Researcher: The target is a (2Fe-2S) ferredoxin domain-containing protein from Sporocytophaga: MSKEPKKPEKIFYVCTGSKCKKKGGKLIQKSLKGLIKENKLRNLAVIKTGCTDRCKLGPVVCVQPENSWHFFMDVQKAAGLLEEIHEEKNKE

The starting nanobody, numbered sequentially along its chain, is: QVQLQESGGGLVQAGGSLRLSCAASGTLPSDYVGGWYRQAPGKEREFVAAINDEGRTRYADSVKGRFTISRDNAKNTVYLQMNSLKPEDTAVYYCAVYDPRRRYYGYYEYWGQGTQVTVSS

Predicted complex (target, then binder):
Amino acid sequence: MSKEPKKPEKIFYVCTGSKCKKKGGKLIQKSLKGLIKENKLRNLAVIKTGCTDRCKLGPVVCVQPENSWHFFMDVQKAAGLLEEIHEEKNKE
Amino acid sequence: QVQLQESGGGLVQAGGSLRLSCAASGTLPSDYVGGWYRQAPGKEREFVAAINDEGRTRYADSVKGRFTISRDNAKNTVYLQMNSLKPEDTAVYYCAVYDPRRRYYGYYEYWGQGTQVTVSS
């Protein structure tokens, strides 16, 4: 196991601010972290964010570096997004 | 690509109603998110309402209970029913569509040209 953090290739920014938290943002963040860990996707990371002007469309997940924004998220949609990103890597 | 065209704006007396339409040309994925934004003179653009593919909606606090967003998936059209209009609702209303399948450059920006809504007192 690596003793030092590796720089991820892609980062999931999950809004867990008060508006997004009421809609399930914290659950999404925990679910994505669990899936990344369980599947050993060391090139991916999840980072919490506070509310932005887009929190009204929450729960919100932003994927960097491609700057993709995903709204009305839930645990199922977040898992699907993670799977799509993993499969997309295999097609490069 | 996708082009958006708003219609239904105009001049209306306070307390009146208008229905805005946003027709999309081109191909949209079924899971697009539709939205309405508005911008009054000298102010920043602000969120009004949004709707996803499952029919879940969000509204700005200032319009809750007065405005209703809806969509017609067969026509790729998003609507905004505006009731009990107030002078402070006067603005250019912009339709926006987010396409979650744009993985290339993920910051989506399909915007209409805007339609003027003017509410007289």
């Amino acid at each position: 196991m690596s003793k030092e953090p590796k720089k991820p290739e892609k980062i999931f920014y999950v809004c867990t601010g008060s508006k997004c938290k009421k809609k399930g943002g914290k659950l999404i963040q925990k679910s994505l972290k669990g899936l990344i860990k369980e599947n050993k996707l060391r090139n991916l990371a999840v980072i919490k964010t506070g509310c932005t002007d887009r929190c009204k469309l929450g729960p919100v997940v932003c994927v960097q570096p491609e700057n993709s924004w995903h709204f009305f998220m839930d645990v199922q949609k977040a898992a699907g997004l993670l799977e799509e990103i993993h499969e997309e890597k295999n097609k490069e | 690509q996708v082009q958006l065209q708003e219609s239904g704006g105009g001049l209306v007396q306070a307390g009146g109603s208008l229905r805005l339409s946003c027709a999309a040309s081109g191909t949209l994925p079924s899971d697009y998110v539709g939205g309405w934004y508005r911008q009054a003179p000298g102010k920043e653009r602000e969120f009004v309402a949004a709707i996803n593919d499952e029919g879940r909606t969000r509204y700005a606090d200032s319009v809750k209970g007065r405005f209703t967003i809806s969509r017609d998936n067969a026509k790729n059209t998003v609507y905004l029913q505006m009731n009990s209009l107030k002078p402070e609702d006067t603005a250019v209303y912009y339709c926006a569509v987010y396409d979650p399948r744009r993985r290339y450059y993920g910051y989506y920006e399909y915007w209409g040209q805007g339609t003027q809504v003017t509410v007289s007192s």

Modeller: Every structure and binding outcome here comes from prediction, and none is measured.

Researcher: The first variant changes the nanobody with A50G in CDR2 and Y98N in CDR3. How does it fare?

Modeller: The starting design, our initial template, has no reliable placement on the target, so neither old residue has contacts to describe. The variant comes out behind in the prediction. Both side chains shrink, but its placement is also uncertain, leaving the result unexplained.

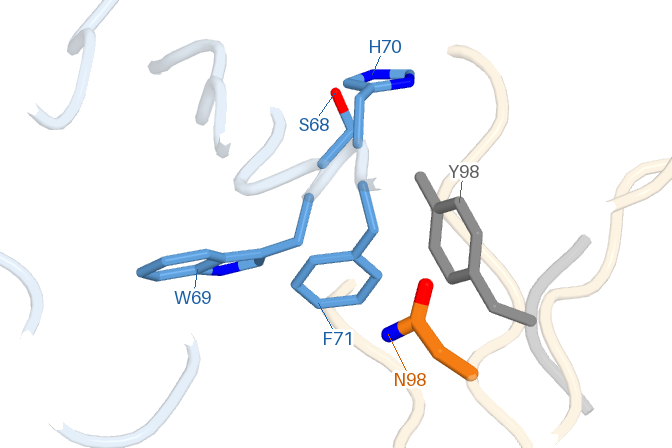
Binder change Y98N, with the old side chain gray, the new one orange, and target S68, W69, H70 and F71 blue. The close-ups each come from a single predicted structure, whose polar contacts are dashed; the text counts only contacts that most of the models share.

Researcher: What about leucines in both loops, D53L and Y107L?

Modeller: Neither old residue has a definable partner. Predicted affinity is lower. Trading an acid and an aromatic ring for leucines yields no dependable pose, and the template stays.

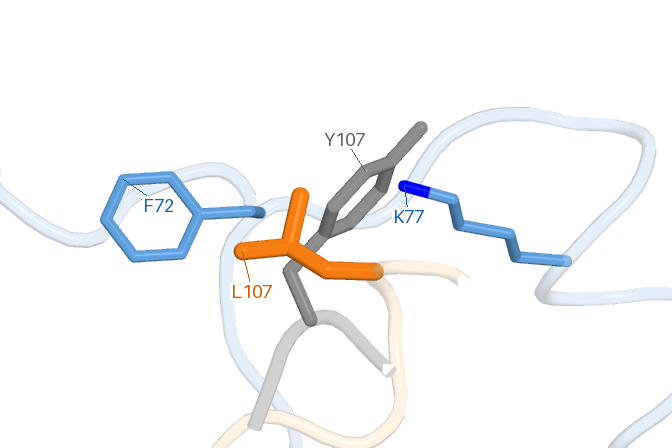
Y107L near target F72 and K77, with the old binder laid onto the new pose.

Researcher: And R56F with R103Y, turning two arginines into aromatics?

Modeller: The contacts of these CDR2 and CDR3 arginines are likewise unknown. The pair is predicted to be neutral. The binder still has no settled position, and neither change is kept.

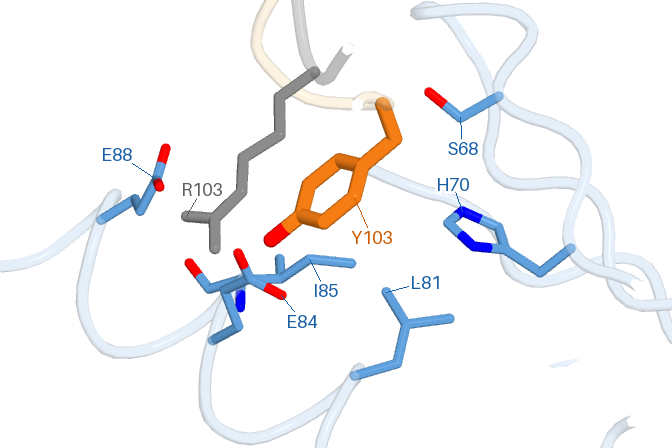
R103Y with target S68, H70, L81, E84, I85 and E88.

Researcher: What do E54D and R58K do in CDR2?

Modeller: Again, there are no trustworthy contacts to start from. The variant comes out about level in the prediction. Both swaps preserve charge, the pose remains unresolved, and the starting design is still the template.

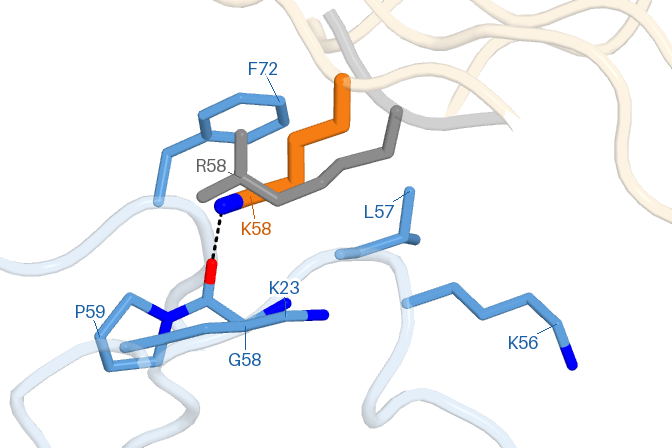
R58K with target K23, K56, L57 and F72.

Researcher: How about T57L in CDR2 with P100Y in CDR3?

Modeller: Neither the threonine nor the proline can be placed against the target. This variant outperforms the template in silico and replaces it. A pose emerges in which binder Y100 lies against target W69, H70 and F71, while binder L57 makes no consistent contact. A tyrosine plausibly suits that aromatic stretch, though the leucine could contribute indirectly.

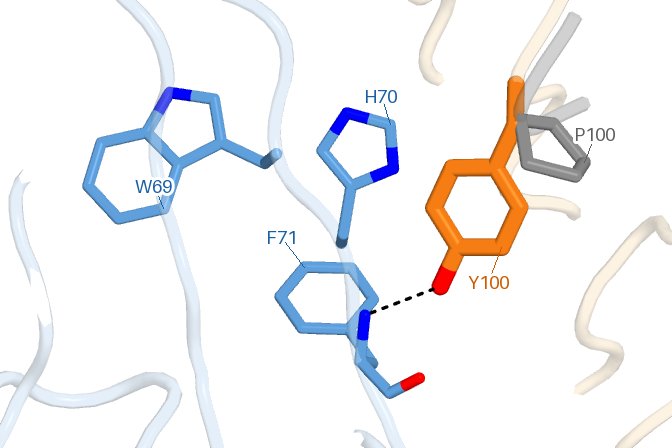
P100Y with target W69, H70 and F71.

Researcher: From there, what happens with R58Q and Y104W?

Modeller: Binder R58 rests against target K23 and F72 and hydrogen-bonds to the backbone of target G58, its positive charge close to the lysine's. Binder Y104 only grazes target E66. Predicted affinity is far lower, and the pose becomes uncertain. Losing the arginine's contacts or accommodating a larger ring could each be responsible.

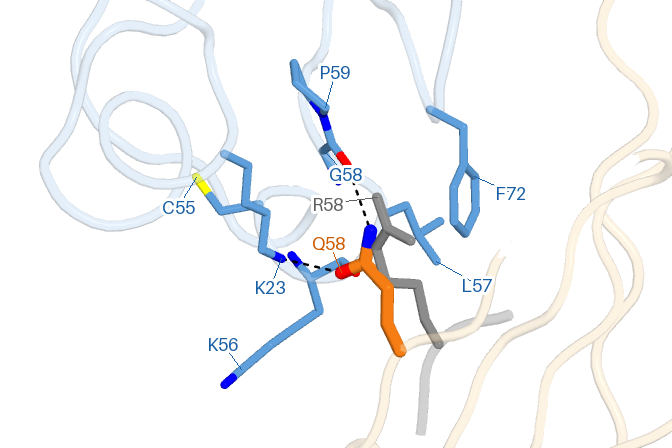
R58Q with target K23, G58 and F72.

Researcher: And R58A together with Y105R?

Modeller: Binder R58 starts from those same contacts, and Y105 in CDR3 has no regular partner. The pair is computed to be favorable and joins the template. The pose shifts: binder A58 touches target F72, and binder R105 lies along target E88, forming a salt bridge. Binder A50 also gains contact with target L57, and binder D61 pairs with target K56. Relieving repulsion while adding attraction may explain the gain, though the glutamine variant suggests that removing the charge is no guarantee.

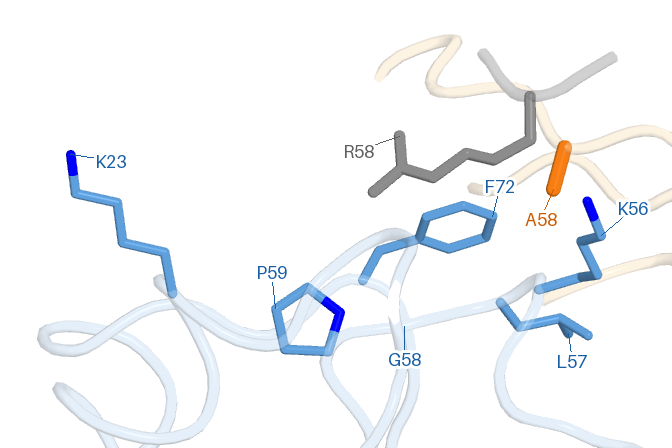
R58A with target K23, K56, L57 and F72.

Researcher: What follows from R105S and Y108K in CDR3?

Modeller: Binder R105 holds the bridge to target E88, whereas binder Y108 has no lasting contact. The variant underperforms badly in silico and loses its defined pose. Serine has neither the reach nor the charge for that bridge, a likely cost, although the added lysine may also matter.

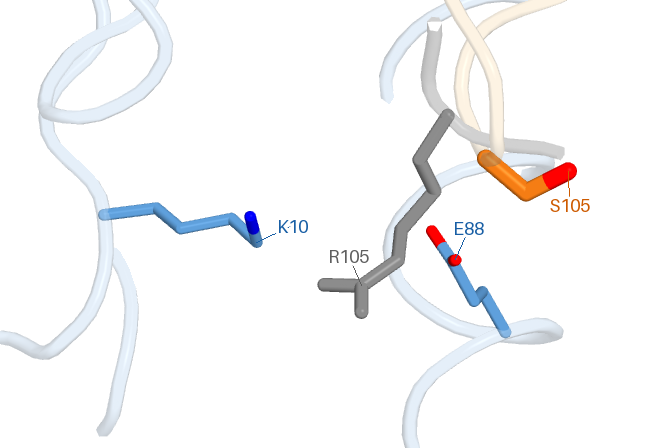
R105S with target K10 and E88.

Researcher: Suppose two CDR2 alanines grow, with A50L and A58I?

Modeller: Both alanines touch target F72, and binder A50 also meets target L57. The changes are predicted to be strongly deleterious, with no reliable pose. Larger hydrophobic groups match this patch chemically, but where a methyl group already makes contact there may be no room for a branched chain.

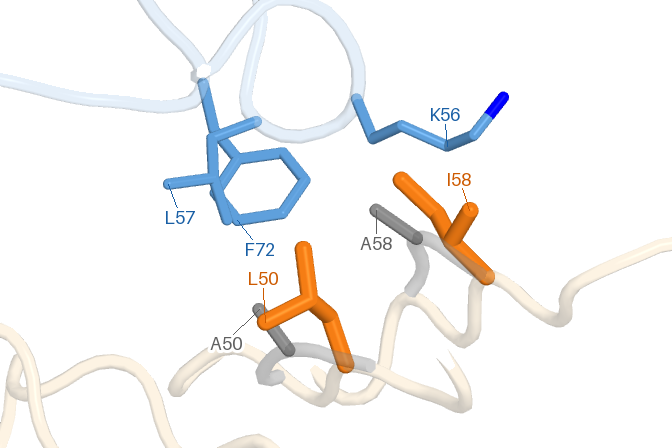
A50L and A58I with target K56, L57 and F72.

Researcher: What about Y98F and R103L in CDR3?

Modeller: Binder Y98 sits against target F71, and binder R103 just brushes target E88. The variant comes out behind in the prediction. Binder F98 keeps the ring contact, while L103 nestles against target V63 and I85 and makes a backbone hydrogen bond to target E84. These added contacts don't explain the decline.

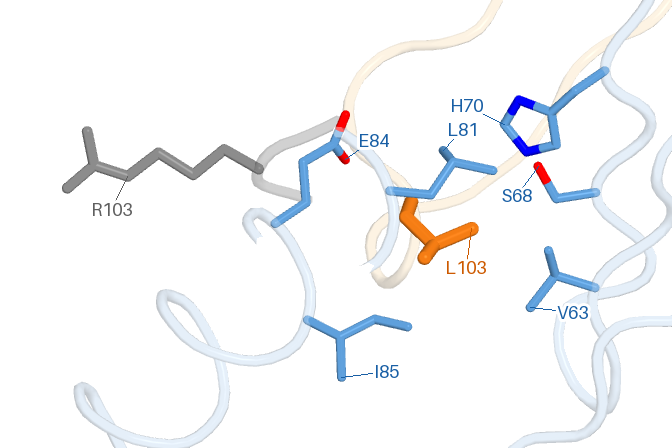
R103L near target V63, E84 and I85, with the old binder laid onto the new pose.

Researcher: How does R56F fare alongside Y98M?

Modeller: In this template, binder R56 leans on target F72 and binder Y98 on target F71. The pair is computed to be highly unfavorable, and the placement becomes unclear. Altering two contacts with the same aromatic loop may unseat the binder. R56F was part of a neutral pair earlier, but that template had no settled pose to lose.

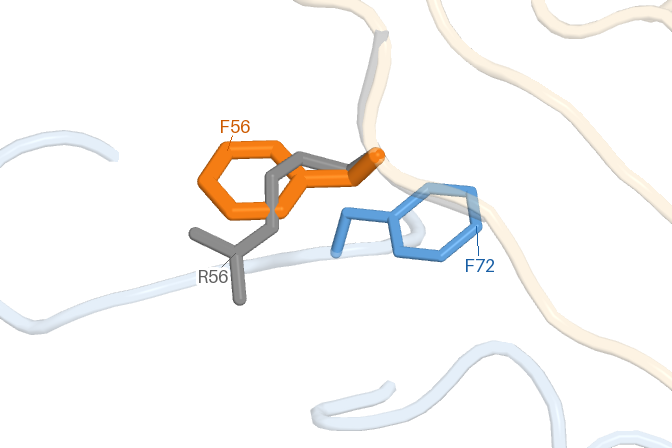
R56F near target F72, with the variant laid onto the earlier design's pose.

Researcher: And P29S in CDR1 with I51A in CDR2?

Modeller: Binder P29 has no consistent target contact, and I51 only skims target F72. Predicted affinity is higher, so both changes carry forward. Serine and alanine engage the target no more than their predecessors, but binder R105 gains a salt bridge to target E92. The effect may be indirect, perhaps through loop positioning.

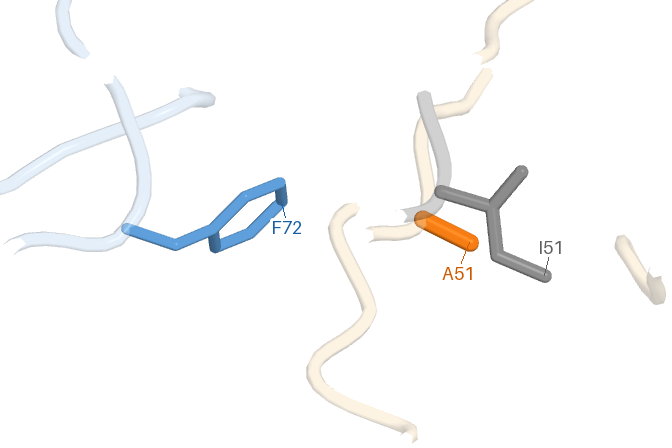
I51A with target F72.

Researcher: What if A51I restores the isoleucine while Y104P changes CDR3?

Modeller: Binder A51 hardly reaches target F72, and binder Y104 has no stable partner. The variant comes out ahead in the prediction and becomes the template. Binder I51 remains marginal, and P104 finds no partner either. However, binder R105 trades target E92 for E84 and moves away from the like charge of target K10, while binder R102 loses its packing against target E84. Proline restricts the backbone and might orient CDR3 better, but its effect isn't isolated.

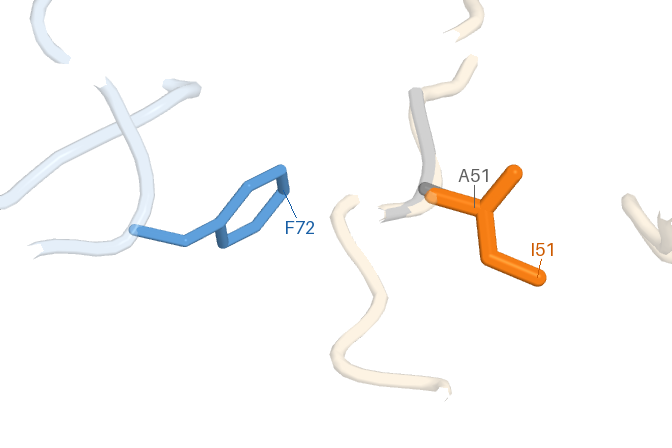
A51I with target F72.

Researcher: What do N52F and Y100K do?

Modeller: Binder N52 in CDR2 contacts target F72, and binder Y100 now fits against target S68, H70 and L81. Predicted affinity is much lower, with no dependable pose. Lysine probably replaces the tyrosine's broad packing surface poorly, and phenylalanine may crowd CDR2.

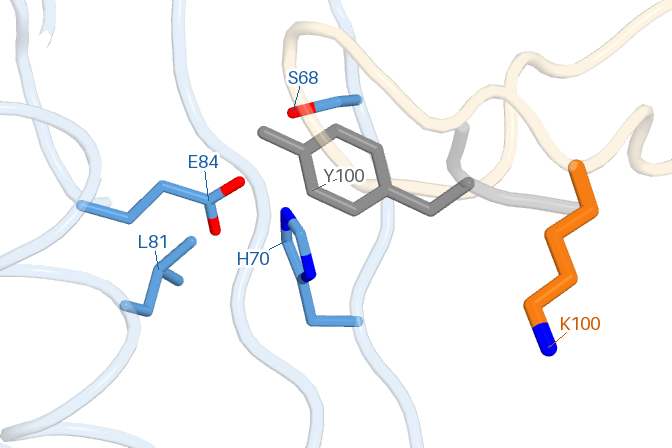
Y100K with target S68, H70, L81 and E84.

Researcher: How about R56W with R105Y?

Modeller: Binder R56 lies against target F72 and now forms a salt bridge with target D74. Binder R105 bridges target E84 and E88. The variant comes out far behind in the prediction and cannot be placed reliably. Aromatic rings offer surface but no positive charge, so losing the pairings at both acidic sites is a plausible cause.

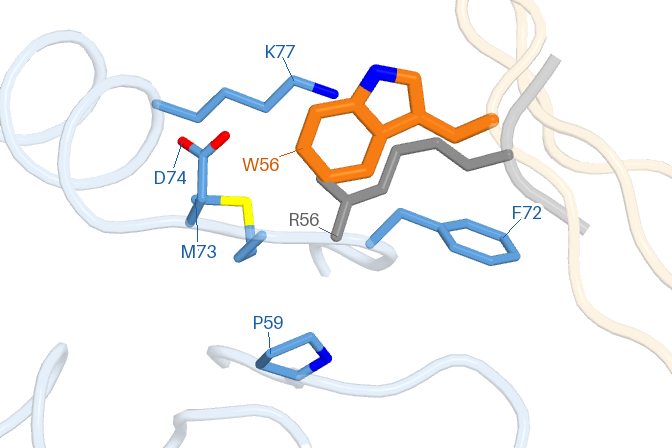
R56W with target F72, M73, D74 and K77.

Researcher: And R105Y paired with A58E instead?

Modeller: Binder A58 touches target F72, and binder R105 has its two bridges. This pair is predicted to be deleterious, though less severely. Binder E58 keeps the ring contact and pairs with target K23. Binder Y105 rests against target E84 and E88 without salt bridges, and binder A50 loses target L57. The new charge pair apparently doesn't make up for what is lost.

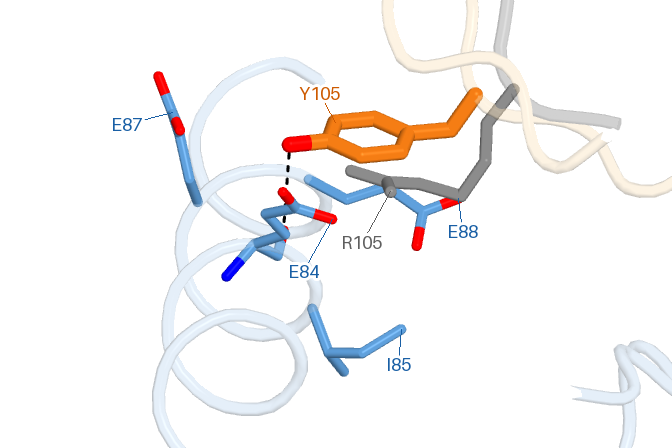
R105Y with target E84, I85, E87 and E88.

Researcher: What happens with R56M and R102N?

Modeller: Binder R56 engages target F72 and D74, while binder R102 in CDR3 forms a salt bridge with target E84. The variant underperforms by a wide margin in silico. Methionine keeps the contact with target F72 but not the bridge, and asparagine finds no steady partner.

CDR3 also rearranges. Binder Y100 leaves target S68 and L81 and hydrogen-bonds to the backbone of target W69. Target E84 pairs with binder R103 in place of R105, and binder P104 meets target I85. The result suggests that these substitute contacts can't replace the original charge pairs and packing.

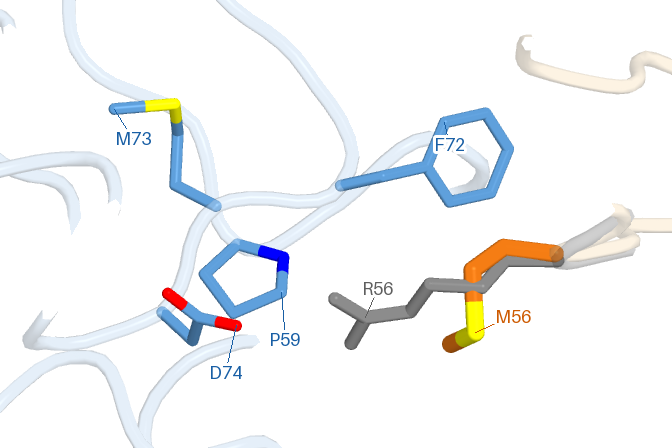
R56M with target P59, F72, M73 and D74.

Researcher: And R56F with R102E?

Modeller: These are the same arginines, paired with target D74 and E84 respectively. The changes are computed to be very unfavorable, and no clear pose remains. Phenylalanine cannot form a salt bridge, and glutamate would bring a negative charge toward an acidic helix, so both could contribute.

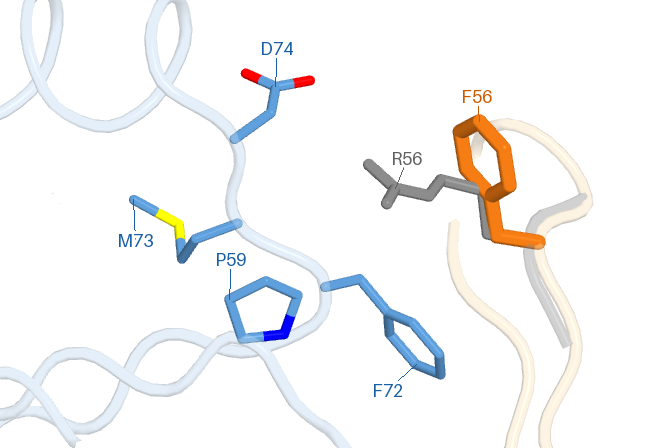
R56F near target F72 and D74, with the variant laid onto the earlier design's pose.

Researcher: What about N52I and R105K?

Modeller: Binder N52 touches target F72, and binder R105 spans target E84 and E88. Predicted affinity is far lower, so the template stands. Binder I52 contacts target L57 and F72. Binder K105 keeps the bridge to target E84 and makes a backbone hydrogen bond to target H70, but misses target E88.

Elsewhere, binder R45 gains a bridge to target D53, binder A50 loses target L57 and F72, and binder E54 loses its bridge to target K77. Isoleucine may displace CDR2, and lysine may span two acids less readily than arginine's broad guanidinium group.

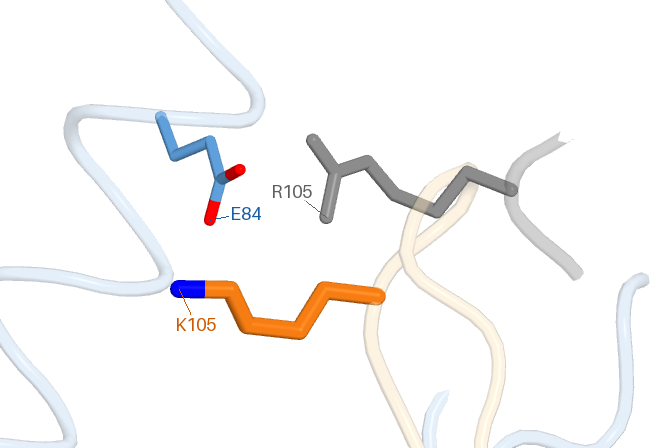
R105K near target E84, with the old binder laid onto the new pose.

Researcher: Which design is best overall?

Modeller: The template carrying P29S, T57L, R58A, P100Y, Y104P and Y105R comes out far ahead of the start in the prediction, with a confidently modelled interface: QVQLQESGGGLVQAGGSLRLSCAASGTLSSDYVGGWYRQAPGKEREFVAAINDEGRLAYADSVKGRFTISRDNAKNTVYLQMNSLKPEDTAVYYCAVYDYRRRPRGYYEYWGQGTQVTVSS

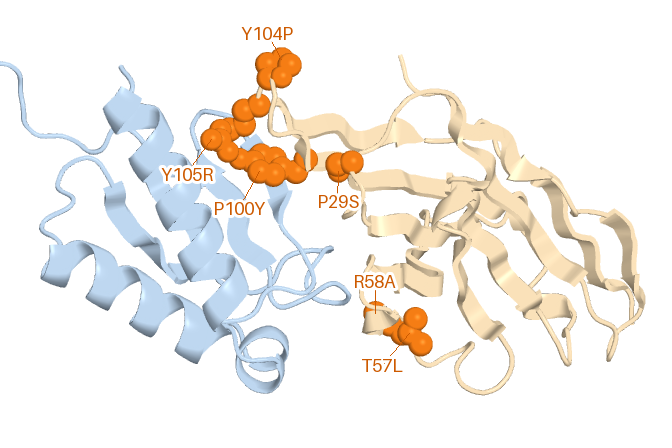
The final complex, with the target pale blue, the binder pale orange and side chains that differ from the start as orange spheres.

Researcher: What does this target want from a binder?

Modeller: The predictions favor close packing around the target's loop residues L57, F71 and F72. Binder V33, A50, N52, R56 and A58 surround target F72, binder Y98 covers target L57 and F71, and framework F47 meets target K56 and L57. Compact side chains appear to suit binder positions 50, 52 and 58. Aromatic rings extend the interface, with binder Y100 against target S68, H70 and L81, and binder Y107 against target S68 and W69.

Around that core, they favor complementary charges: binder R56 for target D74, binder R102 for target E84, and binder R105 for both E84 and E88 on the target helix. Binder E54 and E109 pair with target K77 and R54 respectively.

They argue against crowding the compact CDR2 positions, replacing binder Y98 or Y100, or giving up the bridging arginines, even for lysine at 105. Because the changes come in pairs, each preference for a single position remains an inference.